Engineer: The target is a Mu transposase C-terminal domain-containing protein from Caballeronia, possibly just one domain of it: QRYHHSAHRGLLGATPASTWTSLTAAAPAPTLPPNPDAALRFLVRFLPIARRTIQADGLTLFYVRYWHPIFSAWREDRRSVTVRYHPEDLSRIFVSSTSKEFIEVRYADLRRPPISLREQRAAVKSLRDEGQRGISEVMMFRTIEQQRRLVSDAQSMARKAKRHGTPTRERSIVCGPSGTP

The starting design is a 67-residue minibinder: QSMIEEIYLFFQKMFRLKKEYEREKEEEEEEDDEEDDEDYPPFEYDEEEFEYYRRYYAALYKKEQQQ

This is the structural model for those sequences.
Amino acid sequence: QRYHHSAHRGLLGATPASTWTSLTAAAPAPTLPPNPDAALRFLVRFLPIARRTIQADGLTLFYVRYWHPIFSAWREDRRSVTVRYHPEDLSRIFVSSTSKEFIEVRYADLRRPPISLREQRAAVKSLRDEGQRGISEVMMFRTIEQQRRLVSDAQSMARKAKRHGTPTRERSIVCGPSGTP
Amino acid sequence: QSMIEEIYLFFQKMFRLKKEYEREKEEEEEEDDEEDDEDYPPFEYDEEEFEYYRRYYAALYKKEQQQ
């Protein structure tokens, strides 16, 4: 099991000379990822962590179900896995049975939109405030969609008010006798 | 160039999220029973290593923007 920690200083040759010289002189052999996949593998170790046991229908995290073909083998021995996730994008998680090498795992239902943990927590809270005793994946995603629509509407109205830049004091012409503010 | 920006933004986001997590944890200190250890989002990484790379890529990004 290996992390991608090889250093390739040649890959920095295209950077501006001042940036290049300053960085190579200041840092002892820093590892710069040679490509986007290596960058992702480097960054995964700074993500939040959870542990789960693989079940018959895959892996569940924050009421969201995830699947990867490798789980067909792992569920037979109820393998415990390490999960790393990005709180701002729950559409993919990173799973490892050894905590060393991570694979990317997507939603079991790929039709579902990307969501954040903040949105997931707000939706769960909203459902519990309504008296829901069991929360399903469907209910949660539906609630998130509704909350997104409310936020989008509010931002559109605030943007329109900002654009006018003036208070609306000339509203009604019928109720404007002298002495009315 | 764009990879440097993506890494820079990643560290900035993680730094902000960790601060938000710490603030939320302080606000709920009175809960005495353990809620759900597996859903708790601990930031289990080397903080010295995190700060090193955060500063390193912030400097790289700043130099890139000066062009």

What does the site look like?

Analyst: The structures and binding outcomes here are all computed estimates, not measurements. The binder's first helix lies against the target's L43, F46 and L47, with acidic residues reaching target R118 and R121. A loop runs past target P48 and I49, and the second helix meets target F42 and F46.

Engineer: What does F43W do in the binder's loop?

Analyst: Predicted affinity increases. Phenylalanine rests against target P48; tryptophan keeps that contact and hydrogen-bonds to the backbone of target F46. Its ring NH, which phenylalanine lacks, plausibly explains the gain. The backbone of binder D39 also gains a hydrogen bond to target R121. This candidate becomes the parent, the design that the next substitution is made on and compared with.

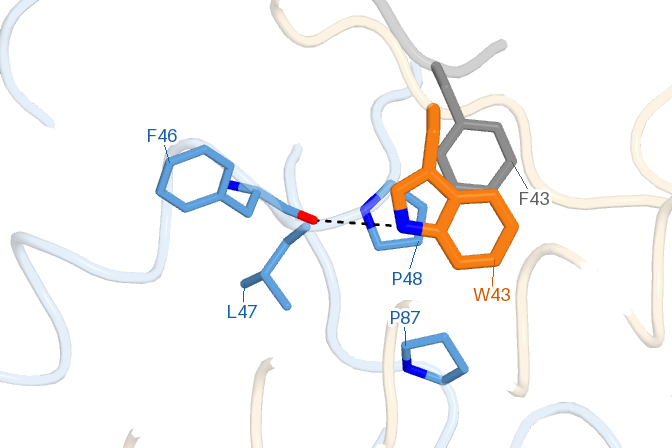
F43W near target F46 and P48, with the old side chain gray, the new one orange and target residues blue. Here and below, any dashes link polar atoms that lie close in one sampled model; the description keeps to bonds found in a majority of the models.

Engineer: And M14F, in the first helix?

Analyst: It brings a large predicted loss, so M14 stays. Methionine fits against target L47 and H86, whereas phenylalanine only grazes target F46. The binder shifts, and its F11 loses target F42. A rigid ring probably cannot fit where the flexible chain does.

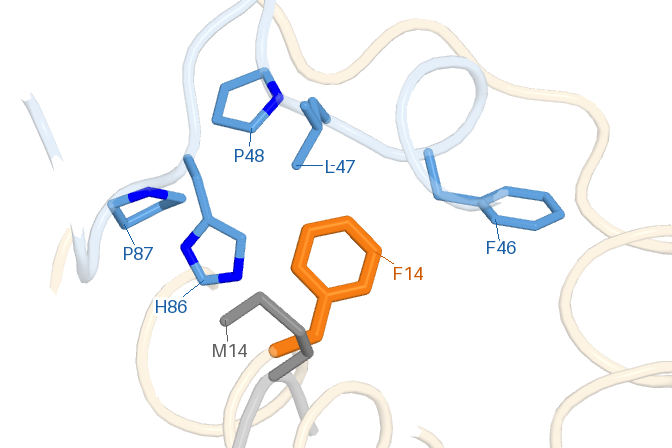
M14F with target F46, L47 and H86.

Engineer: How does Y52R fare in the second helix?

Analyst: It is a better predicted binder and becomes the parent. Tyrosine only brushes target W20 and L23, and arginine has no stable partner. Elsewhere, binder Y21 gains target R118 while binder E49 loses target F46. These contacts offer no clear explanation.

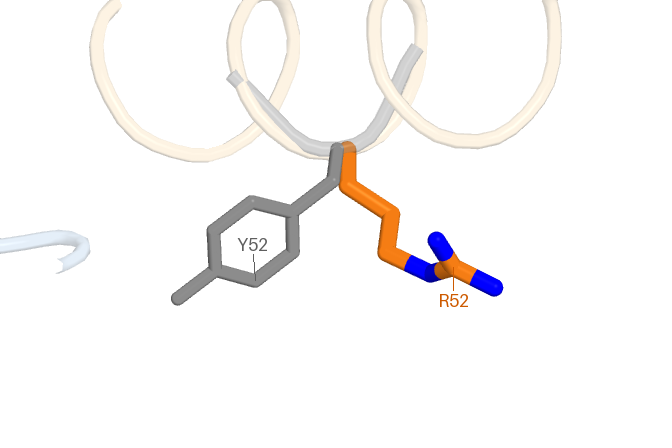
Y52R, with the old binder overlaid on the new pose and no target residue close enough to draw.

Engineer: What about E6M in the first helix?

Analyst: Predicted affinity decreases, and the parent keeps E6. Glutamate makes no lasting target contact, and methionine merely skims target A39. Trading a charge for a largely unburied hydrophobic group may be unfavorable, but the contacts do not settle it.

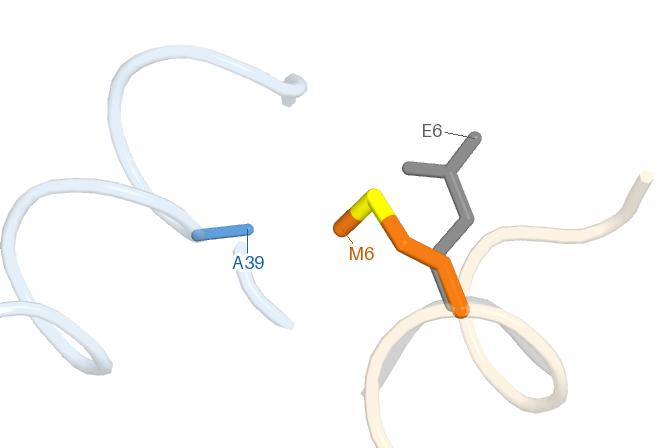
E6M beside target A39, with the old binder overlaid on the new pose.

Engineer: What happens with P42K in the loop?

Analyst: There is a predicted gain, and it carries forward. Both residues form a backbone-to-backbone hydrogen bond with target I49, but lysine gives up proline's packing there. Binder Y57 picks up target L32, while binder Y21 and E24 lose target R121. Removing proline's backbone constraint might help, though that is only an inference.

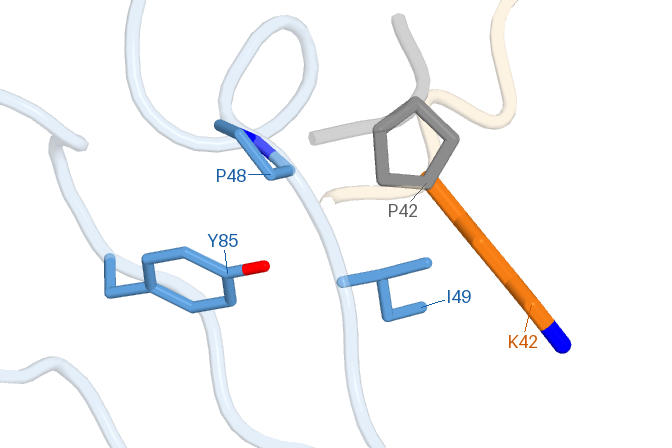
P42K with target P48, I49 and Y85.

Engineer: And F10R in the first helix?

Analyst: That candidate is a poorer predicted binder and is dropped. Phenylalanine covers target L43, F46 and L47; arginine holds only L43, and nearby contacts rearrange. A charged group likely suits this hydrophobic patch badly.

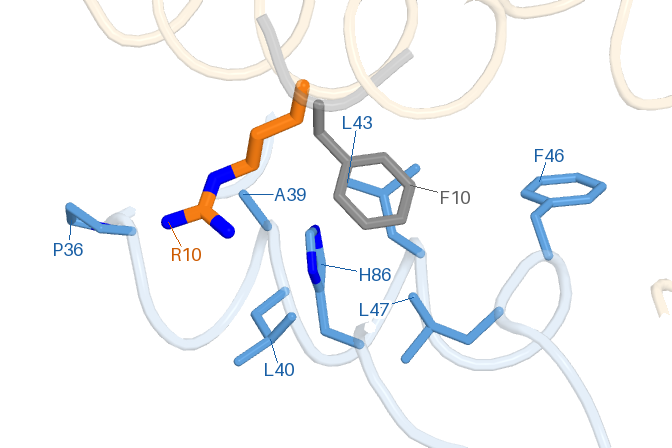
F10R with target L43, F46 and L47.

Engineer: What does Y45G do in the loop?

Analyst: Predicted affinity is about level, so the parent stands. Tyrosine lies against target F46, and glycine loses that contact. It seems dispensable, perhaps because other binder rings also cover F46.

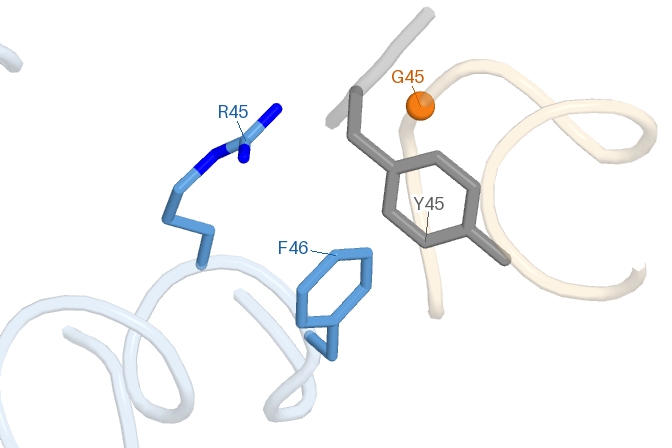
Y45G beside target R45 and F46.

Engineer: How about Y53Q in the second helix?

Analyst: The prediction hardly moves, and Y53 stays. Tyrosine touches target F42 and F46, glutamine just F42. An aromatic ring appears unnecessary here.

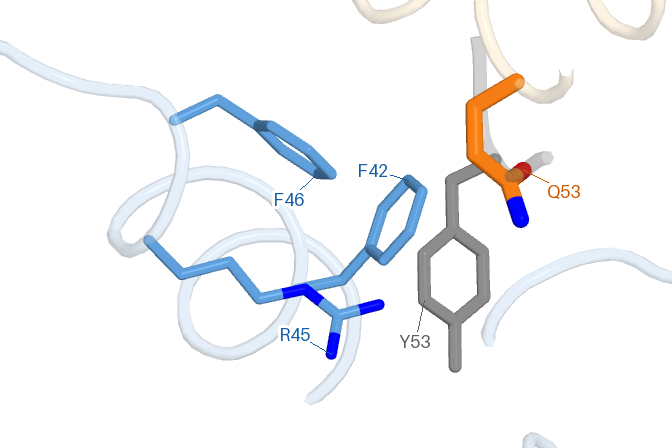
Y53Q with target F42, R45 and F46.

Engineer: What comes of E35V, Y40F and E44D together in the loop?

Analyst: Predicted affinity increases, and all three enter the parent. Binder position 35 has no steady target contact either way. F40 still lies against target R121, without tyrosine's hydrogen bond. The shorter D44 keeps target I49 and moves the salt bridge from target R51 to R84. Binder E24 regains its bridge to target R121, while binder Y57 loses target L32. No single substitution can be credited.

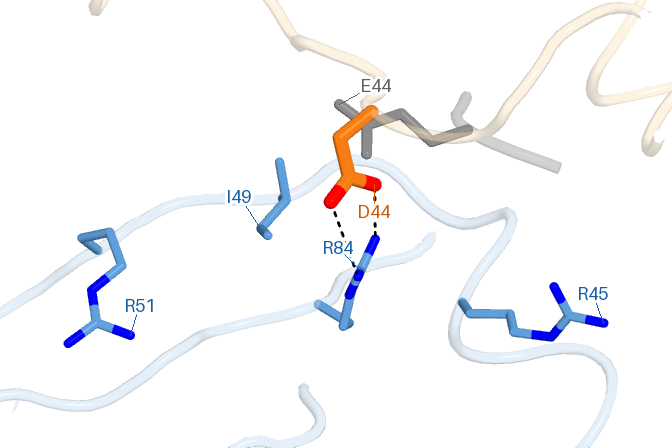
E44D with target I49, R51 and R84.

Engineer: And Y56W in the second helix?

Analyst: It is a comparable predicted binder, so Y56 remains. Both rings sit against target T31, but only tyrosine hydrogen-bonds to it. Neither that bond nor extra bulk seems decisive.

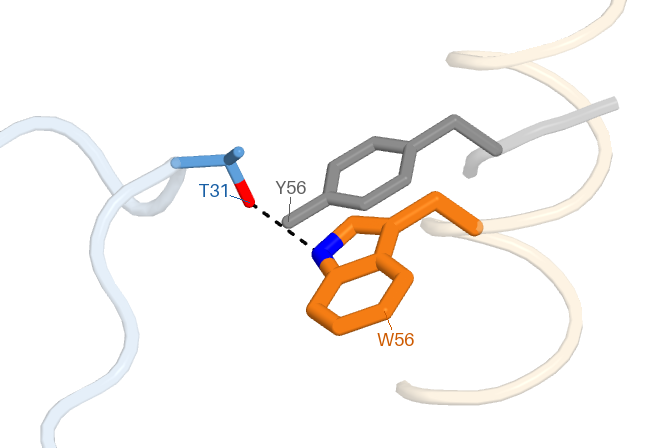
Y56W beside target T31.

Engineer: What does Y53L do?

Analyst: Predicted affinity is essentially unchanged, and the parent is kept. Leucine reaches target F42 and F46 just as tyrosine does. Together with the glutamine result, this suggests a tolerant position.

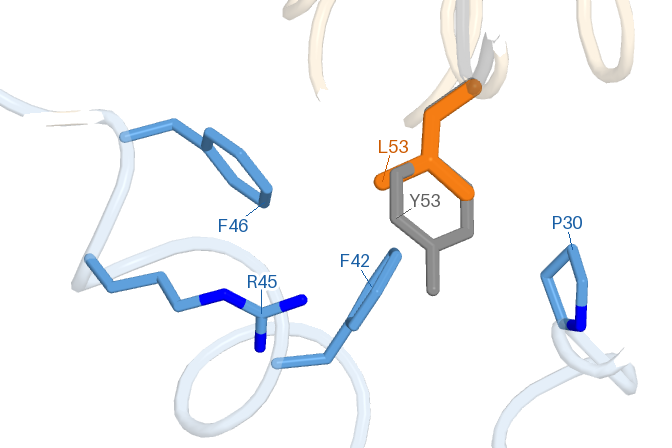
Y53L with target F42 and F46, the old binder overlaid on the new pose.

Engineer: What about combining F11W in the first helix with F40Q and W43L in the loop?

Analyst: Predicted affinity decreases sharply, and none is retained. Binder F11 spans target F42, L43 and F46, but tryptophan keeps only F46. Q40 replaces ring packing on target R121 with glancing contacts to R121 and Y85. Binder L43 keeps target P48 but cannot make tryptophan's hydrogen bond to the target F46 backbone. Binder I7 and M14 also each lose a contact. Any of the three substitutions could contribute.

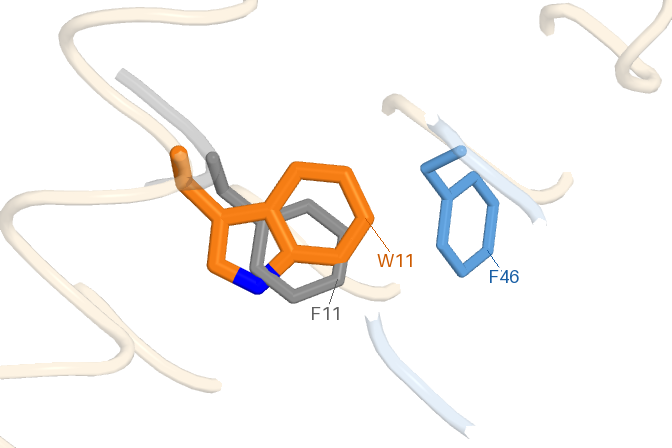
F11W beside target F46, with the old binder overlaid on the new pose.

Engineer: What happens on restoring tyrosine with R52Y?

Analyst: There is no clear predicted gain or loss, so arginine stays. Tyrosine meets target P30, where arginine has no steady contact. The earlier advantage of arginine may therefore depend on the rest of the binder.

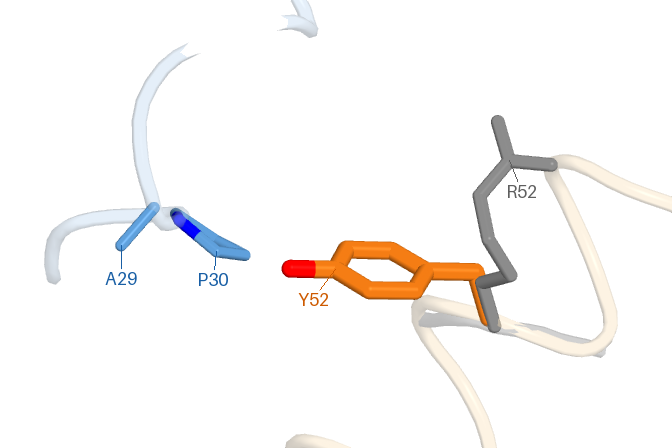
R52Y near target A29 and P30, with the old binder overlaid on the new pose.

Engineer: And K42L in the loop?

Analyst: Predicted affinity stays about the same, and lysine is kept. Leucine preserves the backbone hydrogen bond to target I49 and adds packing against it, while binder E38 loses its salt bridge to target R52.

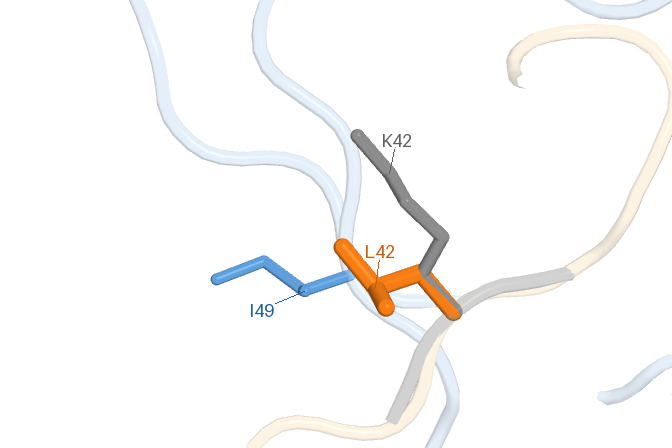
K42L beside target I49.

Engineer: How does K42D compare?

Analyst: It is a similar predicted binder, leaving the parent as it is. The backbone bond to target I49 survives the charge reversal. With positive, negative and hydrophobic residues performing alike, the backbone probably matters more here than the side chain.

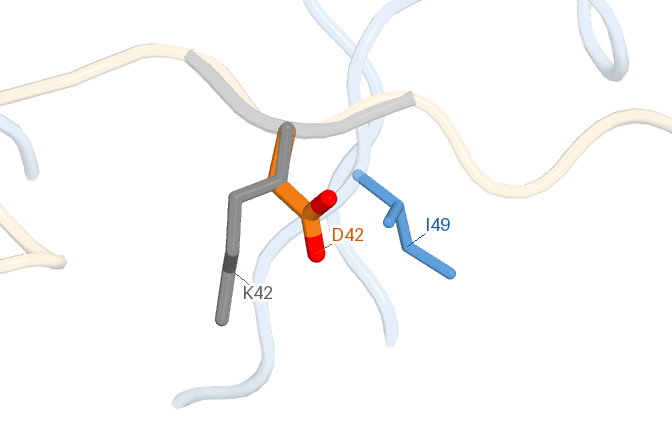
K42D beside target I49.

Engineer: Which design is best overall?

Analyst: The one carrying E35V, Y40F, P42K, F43W, E44D and Y52R. It is a far better predicted binder than the start, with a confidently modelled interface.

Its sequence is: QSMIEEIYLFFQKMFRLKKEYEREKEEEEEEDDEVDDEDFPKWDYDEEEFERYRRYYAALYKKEQQQ

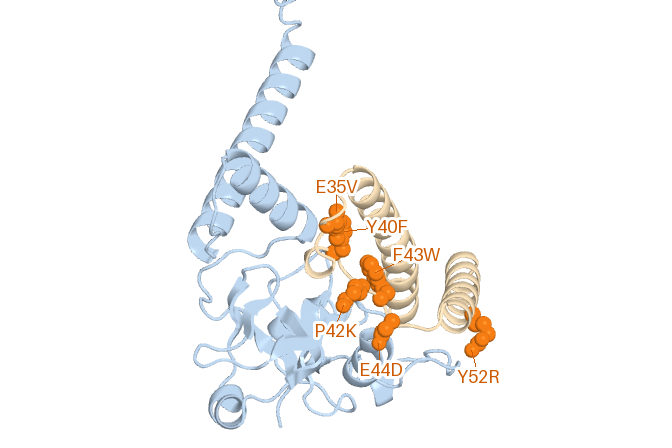
The final complex, with the target pale blue, the binder pale orange and side chains that differ from the start as orange spheres.

Engineer: What does this target want from a binder?

Analyst: The predictions favor hydrophobic coverage of target F42, L43, F46 and L47, supplied by phenylalanines at binder positions 10 and 11 and flexible methionine at 14. In the loop, they favor tryptophan at 43, bonding to the target F46 backbone, and a non-proline residue at 42 whose backbone pairs with target I49. Around that core, binder E20, E24 and D44 pair with target arginines and F40 rests on target R121, though their separate contributions are untested. Binder positions 45, 53 and 56 tolerate the substitutions tried. The predictions argue against arginine at 10, phenylalanine at 14, methionine at 6, and the combination of F11W, F40Q and W43L.